# Side-chain preferences of a nanobody against a Chloroflexota Hsp20 protein

A lone tyrosine is the only aromatic residue in this site on an Hsp20/alpha crystallin family protein from a Chloroflexota bacterium. Around it, two main stretches of strand, their adjoining loops and a short helix form the surface addressed by a 124-residue nanobody. All structures and binding effects described here, however plausible, were computed rather than measured.

Target sequence: MLLRSNRLFSFTQYVAWQPPTDVYETEDGLVVQVEIAGMRDGDLQVSLEDRLLVISGVRDDPAAERRAYHQMEIRSGEFRIELEIPIPVDARGIEAQYEDGFLRVILKRPVVVRVALSESE

Starting nanobody sequence: QVQLQESGGGLVQAGGSLRLSCAASGRTFSLARMGWFRQAPGKEREFVATVQLNWNLMVYADFVKGRFTLSRDNAKNMVYLQMNSLKPEDTAVYYCGAAKSASNSGGYEAYDYWGQGTQVTVSS

Computed backbone of the complex, before any changes:
């Protein structure tokens, strides 16, 4: 069994892992789709501020009965994704959905967010 | 059937900090979204920071610029707003709002329940 040397930082603190993530446009806006199975409500957090989307959480590994691994590729522990949203979005039209091990964050384009709503002094 | 009670407002100097709390009681199982809004004199109530309760999606208004942090305690049905680096333009009545639908995250018109508000005054 061969260990990957640069992935085992035995002398450093742990590093948050990054789930596989797709970002795609739709007619209505943007979808961020994260492959992150095993999540329960309360296990993750999504935040959006100034076009910075952060998705983070902890995926548990219930390891009570294990003697040894012969192969170990399913990641657990703290994960984190940081994404700069590449198009304007309406902060009022954002929703998260989780189904079949995928988290989808749905971000809609602004429809009426323009200078006409601003107040000058 | 949901009651919201804010606390933690007050007078603070520019650059200071306050922590607002909102306690929800009643039929809270029906809620999909909670958050903070503010209303300055002569202005409409505007979204500050909201959370979709499922999957803990937190959204901040652009003016927040990293100064405010929303947090929650699910076991106590509490939502908090930690406000740092306060500016005189943050002066407003801050309201806790709650909605039964998750679909409109920041539009105050879509919120079903409101607290009575807590005054935040930031002096220069």
């Amino acid at each position: 069994m061969l260990l990957r040397s640069n992935r085992l930082f035995s002398f450093t603190q742990y590093v948050a892992w990054q789930p596989p993530t797709d970002v795609y446009e739709t007619e209505d806006g943007l979808v961020v789709q994260v492959e992150i199975a095993g999540m329960r409500d309360g296990d993750l957090q999504v935040s959006l501020e100034d076009r910075l989307l952060v998705i983070s959480g902890v995926r548990d590994d219930p390891a009570a009965e294990r003697r040894a691994y012969h192969q170990m590729e399913i990641r657990s522990g703290e994960f984190r994704i940081e994404l700069e949203i590449p198009i304007p979005v309406d902060a009022r039209g954002i929703e998260a959905q989780y189904e079949d091990g995928f988290l989808r964050v749905i971000l809609k384009r602004p429809v009426v967010v323009r200078v006409a709503l601003s107040e000058s002094e | 059937q949901v009651q919201l009670q804010e606390s933690g407002g007050g007078l603070v100097q520019a650059g200071g900090s306050l922590r607002l709390s909102c306690a929800a009681s009643g039929r809270t199982f029906s809620l999909a979204r909670m958050g903070w809004f503010r209303q300055a004199p002569g202005k409409e109530r505007e979204f500050v920071a909201t959370v979709q309760l499922n999957w803990n999606l937190m959204v901040y208004a652009d003016f927040v610029k990293g100064r405010f942090t929303l947090s929650r305690d699910n076991a106590k049905n509490m939502v908090y707003l930690q406000m740092n680096s306060l500016k005189p333009e943050d002066t407003a009545v801050y309201y806790c709002g709650a909605a039964k639908s998750a679909s409109n995250s920041g539009g105050y018109e879509a919120y079903d329940y409101w607290g009575q508000g807590t005054q935040v005054t930031v002096s220069s």

Numbering runs sequentially along each chain, without an antibody scheme. Initially, binder residues 56, 58 and 60 paired their backbone with target Val46 and Leu48, while CDR2 side chains lay against the target's Ala91 to Tyr98 segment. Each step altered the best design so far, called the parent, and all substitutions were in the binder.

## Step 1

With Gln52 to Asn and Val59 to Ala, both in CDR2, the binder was predicted to bind less strongly. Gln52 had rested on target Ala96 and hydrogen-bonded to its backbone, whereas the shorter Asn only grazed target Ile94 and Glu95. Ala59 kept target Ala91 but lost Ile94. Either loss of reach could have been responsible.

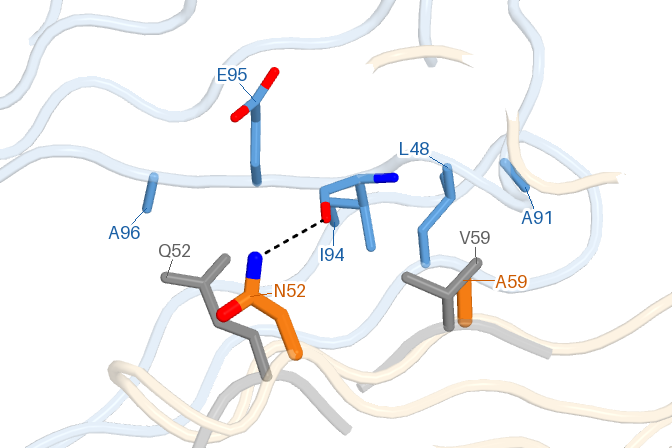
Gln52 to Asn and Val59 to Ala near target Ala91, Ile94 and Ala96, with old side chains gray, new ones orange and target residues blue. Dashes in these pictures mark polar contacts in a single prediction; the text counts only contacts that most of the models share.

## Step 2

Val59 to Arg, with Gly106 to Ala in CDR3, was a large predicted regression. No reliable binding pose emerged. Val59 had lain against target Ala91 and Ile94, a nonpolar patch probably ill suited to a long, charged side chain, although the added methyl near target Arg92 may also have mattered.

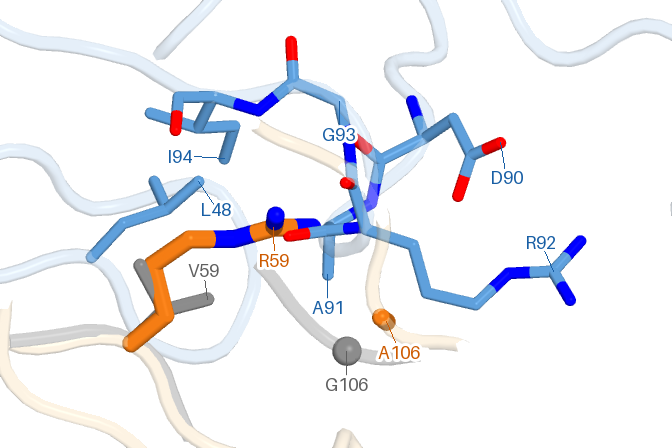
Val59 to Arg and Gly106 to Ala, overlaid on the parent pose near target Ala91, Arg92 and Ile94.

## Step 3

The complex bearing Leu57 to Ala in CDR2 and Gly106 to Ala was expected to be far looser than the parent's. The binder could not be placed with confidence. Leu57 had bridged two target strands, touching Val46 and Ile94 through Ala96, and a methyl group probably could not span that gap. The effect of Ala106 was not isolated.

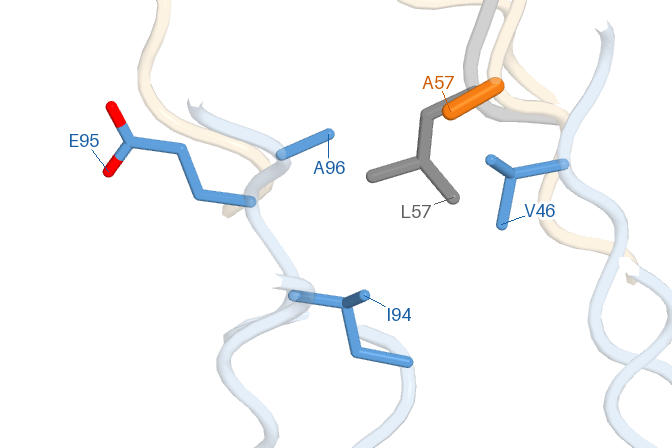
Leu57 to Ala, overlaid on the parent pose between target Val46 and Ile94.

## Step 4

Given Gly106 to Ser and Gly107 to Tyr in CDR3, the binder was predicted to bind far less strongly. Both glycines had merely brushed target Arg92. Ser106 now hydrogen-bonded to the target backbone at Arg92 and Ile94, and Tyr107 lay on target Arg92, Gly93 and Lys108. However, the binder shifted, and its Arg33 and Gln52 lost their hydrogen bonds, suggesting that the new contacts displaced more useful ones.

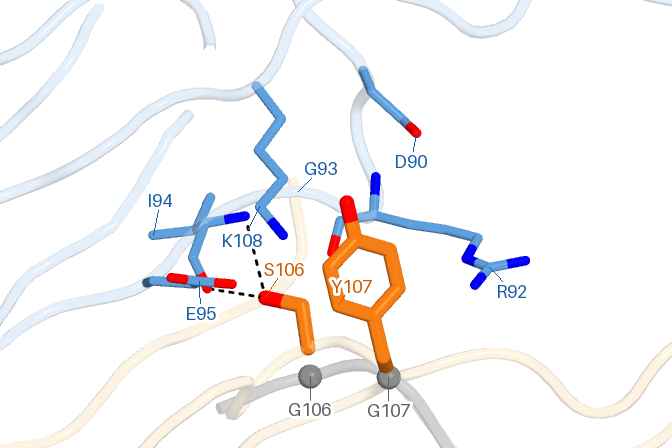
Gly106 to Ser and Gly107 to Tyr near target Arg92, Ile94 and Lys108, with the parent overlaid on the new pose.

## Step 5

Arg33 to Glu in CDR1, with Val59 to Ile, produced a large computed setback. The variant's pose was uncertain. Arg33 had hydrogen-bonded to the backbone of target Ile94, and a negative charge here might be repelled by neighbouring Glu95. The larger Ile59 might also have crowded target Ala91 and Ile94.

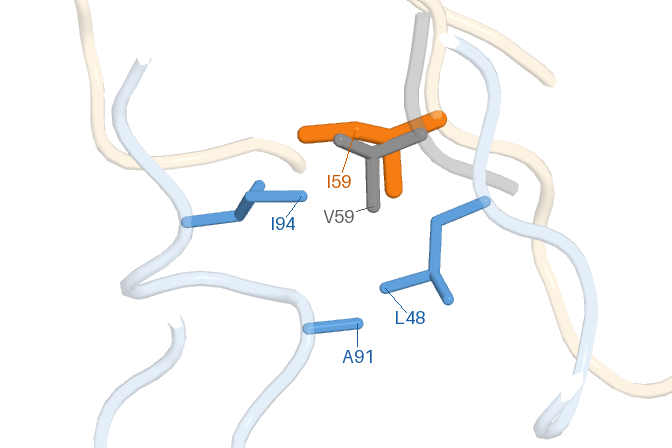
Val59 to Ile beside target Leu48, Ala91 and Ile94.

## Step 6

The complex carrying Ser103 to Leu and Gly107 to Asp, both in CDR3, was modelled as much looser. Before and after, position 103 only skimmed target Glu95 and position 107 target Arg92, so the contacts did not explain the result.

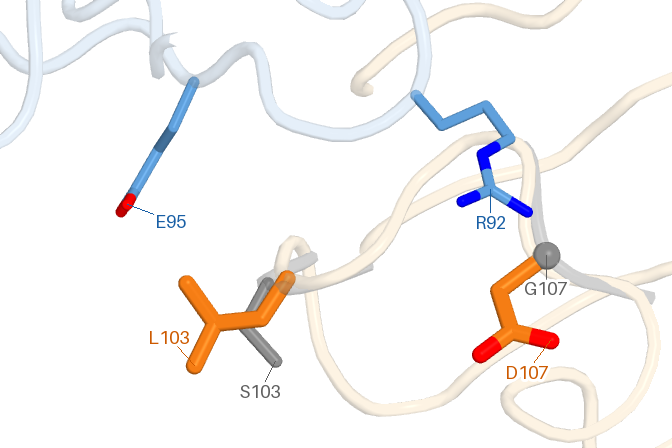
Ser103 to Leu and Gly107 to Asp near target Arg92 and Glu95.

## Step 7

With Trp55 to Phe in CDR2 and Gly106 to Ser, the binder was predicted to bind more strongly. Trp55 had stretched from the target's Met39 to Asp41 segment across Leu44, Ala96 and Tyr98. In a shifted pose, Phe55 left that segment, kept the other three and added target Val46, Gln97 and Leu103. It also took over backbone pairing with Val46 from binder Asn56.

The smaller ring probably sat better between the strands. Ser106 made no stable contact, but an indirect contribution could not be excluded. Both substitutions were carried forward.

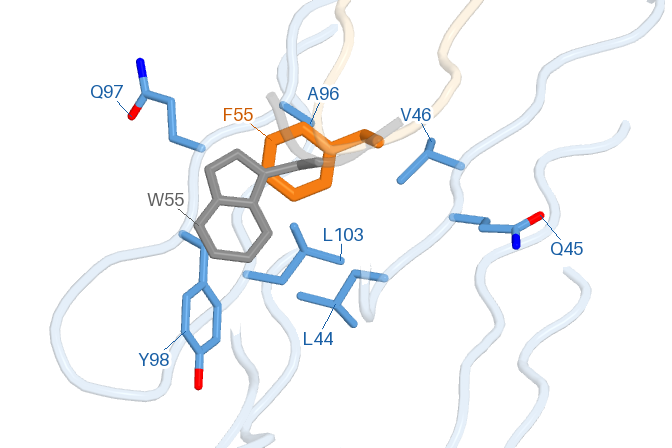
Trp55 to Phe among target Leu44, Val46, Tyr98 and Leu103.

## Step 8

Phe55 to Pro with Leu57 to Tyr fell far below the new parent in predicted binding. No dependable pose was found. Proline lacks both the aromatic ring and a backbone NH, which may have undone the packing and the pairing with target Val46. Tyr57 may have been too bulky between target Val46 and Ile94.

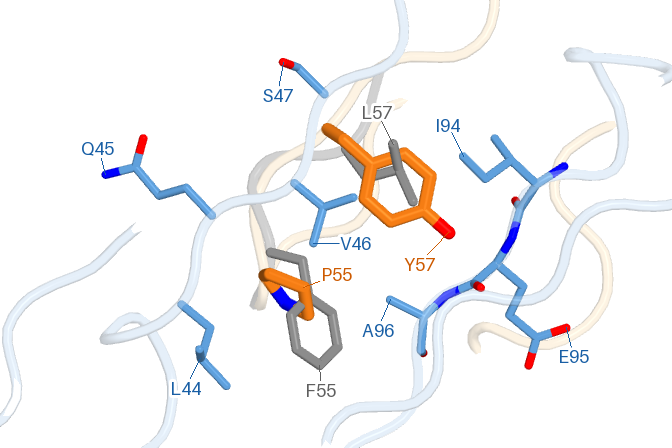
Phe55 to Pro and Leu57 to Tyr, overlaid on the parent pose near target Val46, Ile94 and Ala96.

## Step 9

The complex bearing Arg33 to Asn and Phe55 to Leu was expected to be far looser. The pose moved, and Leu55 retained target Ala96 through Tyr98 and Leu103 but lost Leu44 and Val46, including the backbone pairing. Asn33 gave up only a marginal contact with target Ile94, so incomplete filling of the pocket seemed the likelier cause.

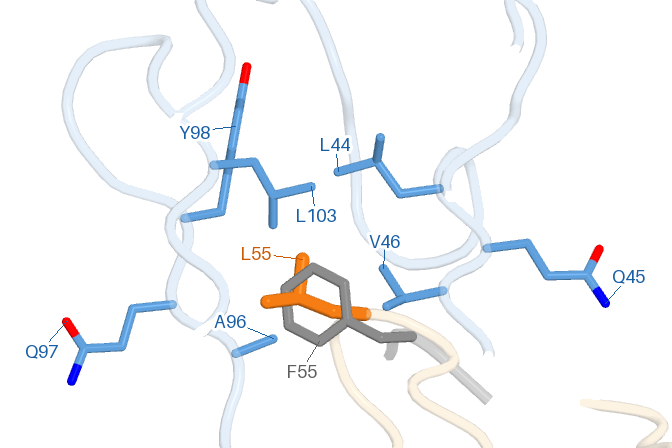
Phe55 to Leu among target Leu44, Val46, Ala96 and Tyr98.

## Step 10

After Gln52 to Leu and, in CDR3, Asn104 to Ser, predicted binding was much weaker. The binder's placement was unresolved. In the parent, both amides had hydrogen-bonded to target backbone, Gln52 at Ala96 and Asn104 at Arg92 and Ile94. A leucine side chain cannot form such bonds, and serine may have been too short.

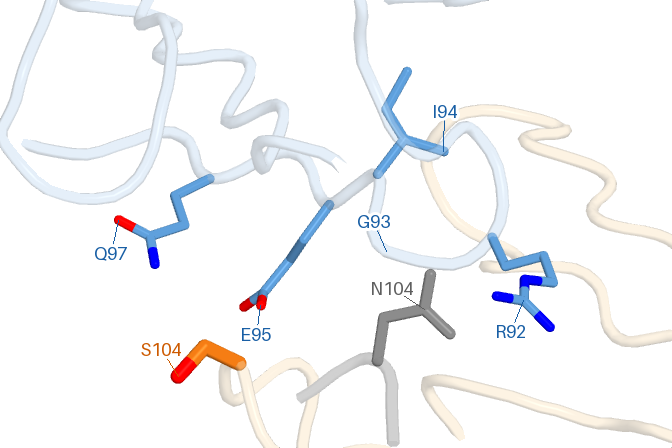
Asn104 to Ser, overlaid on the parent pose near target Arg92, Gly93 and Ile94.

## Step 11

Leu57 to Ile with Ser103 to Ala was a large predicted regression. There was no trustworthy pose to inspect. Leu57 had contacted target Val46, Ile94 and Glu95, whereas Ser103 scarcely reached Glu95. Isoleucine preserves hydrophobicity but branches nearer the backbone, so shape may have mattered at position 57.

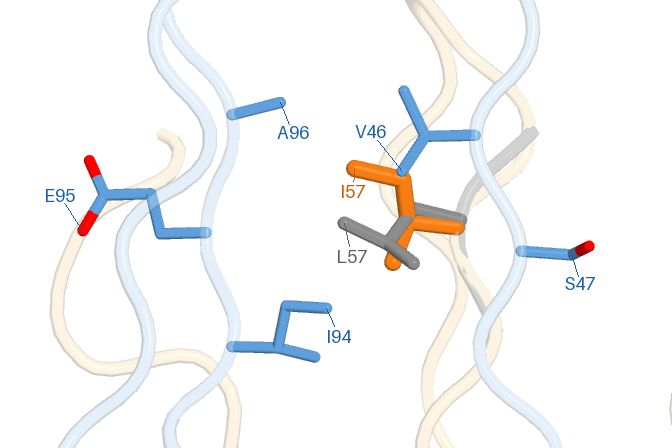
Leu57 to Ile, overlaid on the parent pose beside target Val46, Ile94 and Glu95.

## Step 12

The complex with Val59 to Leu and, in CDR3, Ala102 to Tyr was computed to be far looser. Its geometry remained uncertain. In this parent Val59 leaned on target Arg92, and Ala102 just reached target Glu95. Both substitutions added bulk, and either could have obstructed the approach.

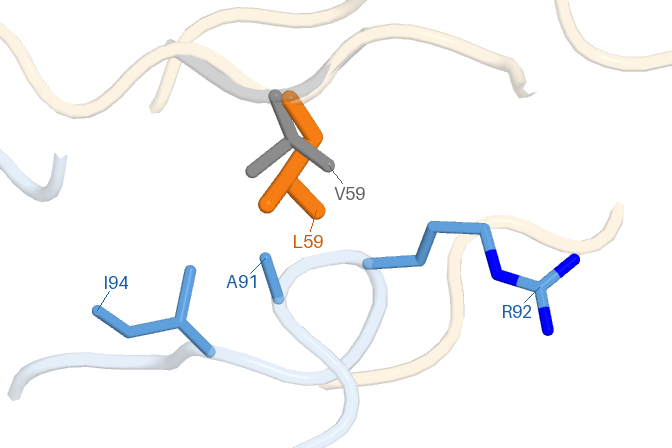
Val59 to Leu, overlaid on the parent pose near target Ala91, Arg92 and Ile94.

## Step 13

With Phe29 to Ser in CDR1 and Phe55 to Val, the binder was predicted to bind far less strongly. Val55 kept only target Leu44 and Ala96, losing Tyr98, the rest of the pocket and the backbone pairing. Valine was probably too small. Position 29 had no stable target contact in either form, though losing its ring might have disturbed CDR1.

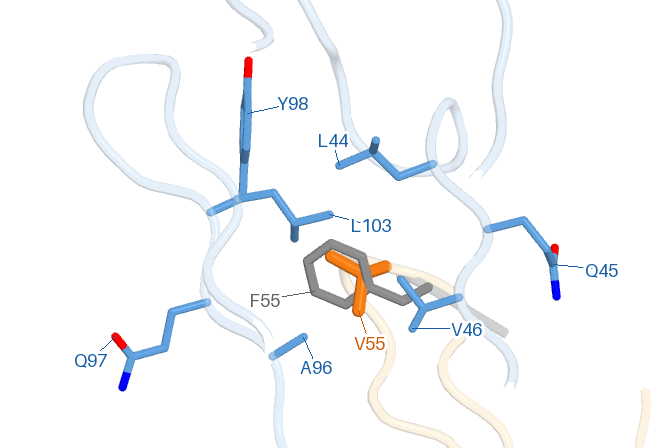
Phe55 to Val among target Leu44, Ala96, Tyr98 and Leu103.

## Step 14

Asn54 to Arg with Leu57 to Phe, both in CDR2, brought a steep predicted decline. No pose could be assigned reliably. Asn54 had lightly touched target Asp41, Gly42 and Leu44, so arginine might have found an acidic partner. Any such benefit was evidently outweighed, perhaps by its own bulk or by a rigid ring between target Val46 and Ile94.

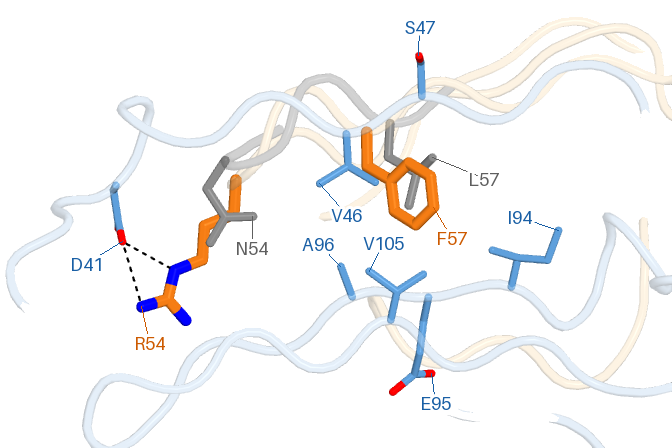
Asn54 to Arg and Leu57 to Phe near target Asp41, Val46 and Ile94.

## Step 15

The complex bearing Arg33 to Thr and Ser103 to Lys was expected to be tighter than the parent's. Thr33 lost a faint contact with target Ile94, and Lys103, like serine, only grazed target Glu95. Elsewhere, binder Gln52 and Ser106 gained hydrogen bonds to the backbone of target Ile94 and Arg92, respectively, and binder Asn54 settled against target Asp41. Gln52 ceased packing against target Ala96, as did Leu57 against Glu95.

Threonine may have freed room for its neighbours, and lysine may have complemented the charge of Glu95, but neither effect was isolated. Both substitutions passed into the parent.

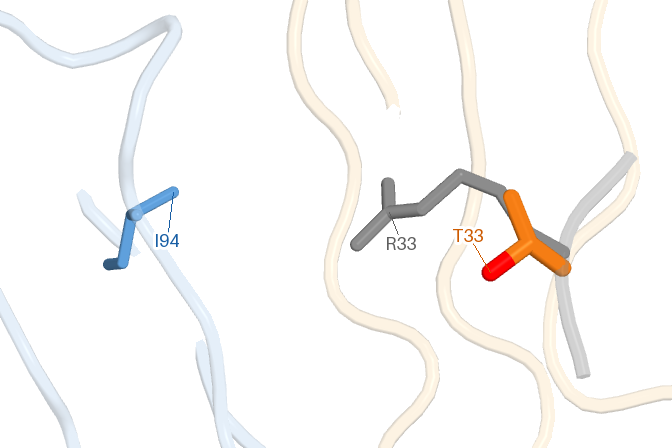
Arg33 to Thr near target Ile94.

## Step 16

Given Asn56 to Arg and Leu57 to Tyr in CDR2, the binder was predicted to bind much more weakly. It adopted no convincing pose. Asn56 had been at the fringe of target Gln45 and Val46, while Leu57 sat against Val46 and Ile94. A large ring with a polar tip probably fitted that nonpolar space poorly, though Arg56 may have contributed.

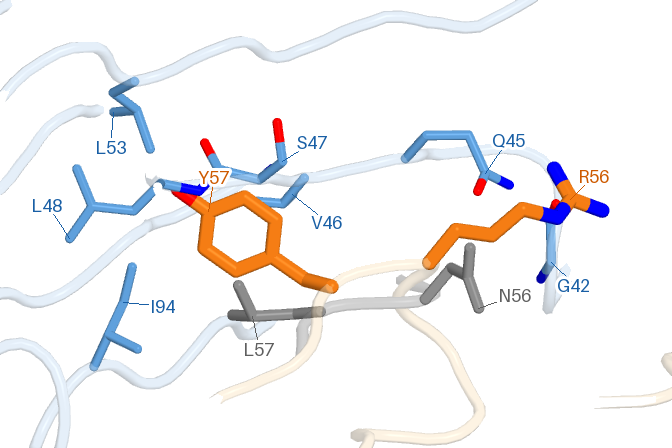
Asn56 to Arg and Leu57 to Tyr, overlaid on the parent pose near target Gln45, Val46 and Ile94.

## Step 17

Leu57 to Tyr with Val59 to Ile was a large computed regression. The new contacts could not be established. The substitutions enlarged side chains that had met target Val46 and Ile94 (position 57) and Arg92 (position 59), plausibly holding CDR2 away from the surface.

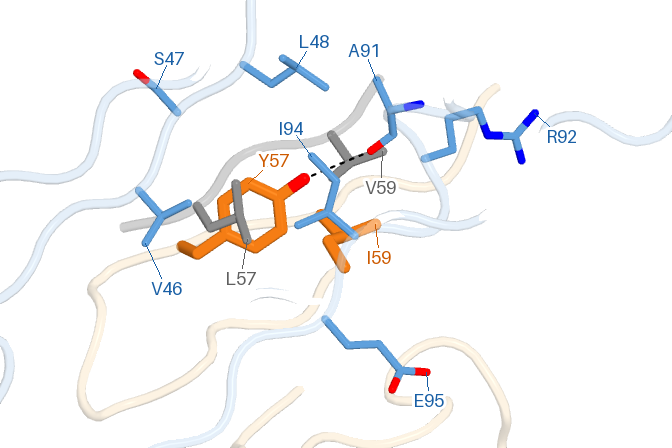
Leu57 to Tyr and Val59 to Ile beside target Val46, Arg92 and Ile94.

## Step 18

The complex carrying Phe55 to Leu and Asn56 to Asp was modelled as far looser. Its arrangement was too uncertain to interpret. As in step 9, leucine probably could not replace the ring's reach from target Val46 to Tyr98. Asp56 also introduced a charge where asparagine had skimmed the uncharged target Gln45 and Val46.

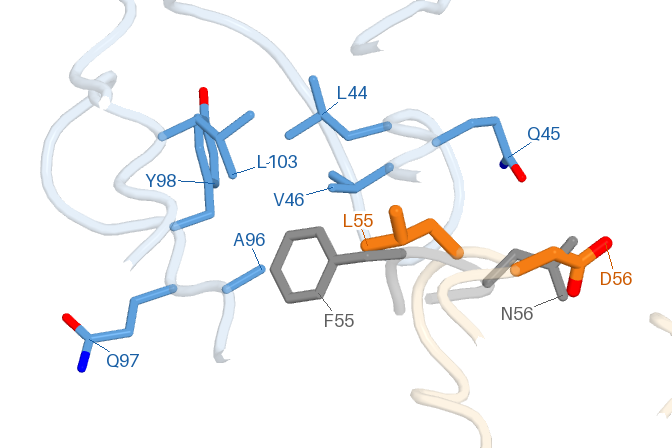
Phe55 to Leu and Asn56 to Asp, overlaid on the parent pose near target Gln45, Val46 and Tyr98.

## The resulting design and the preferences of the site

The best design came from step 15 and combined Arg33 to Thr, Trp55 to Phe, Ser103 to Lys and Gly106 to Ser. Its predicted binding was far better than that of the starting nanobody, and its interface was modelled with confidence.

Final nanobody sequence: QVQLQESGGGLVQAGGSLRLSCAASGRTFSLATMGWFRQAPGKEREFVATVQLNFNLMVYADFVKGRFTLSRDNAKNMVYLQMNSLKPEDTAVYYCGAAKSAKNSSGYEAYDYWGQGTQVTVSS

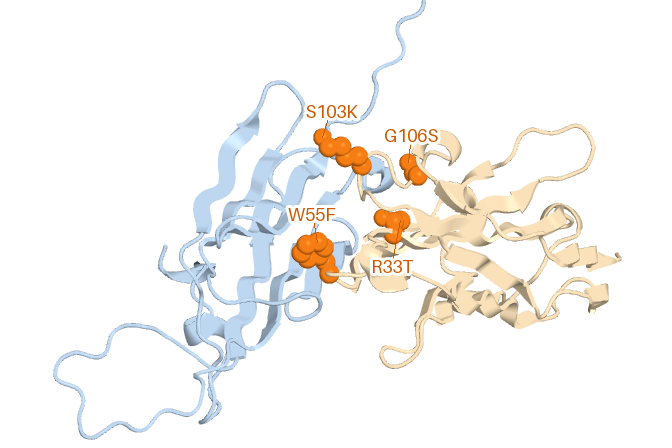
The whole final complex, with the target pale blue, the binder pale orange and side chains that differ from the start as orange spheres.

The predictions favored an interface carried by CDR2. At binder position 55 they favored Phe, filling the pocket of target Leu44, Val46, Ala96, Gln97, Tyr98 and Leu103 while pairing its backbone with Val46. They also favored Leu at 57, between target Val46 and Ile94, and a long amide, Gln, at 52 to reach the backbone of target Ile94 and Ala96. At the margins, binder Asn54 met target Asp41 and Gly42, while binder Phe47, compact Val59 and hydrogen-bonding Ser106 gathered around target Arg92. Binder Thr33 and Lys103 were favored as a pair despite little direct contact.

The predictions argued against nonaromatic residues at binder position 55, smaller, beta-branched or aromatic residues at 57, resizing Val59, and replacing Gln52 or Gly107. Because every step paired two substitutions, these preferences for individual positions remain inferences.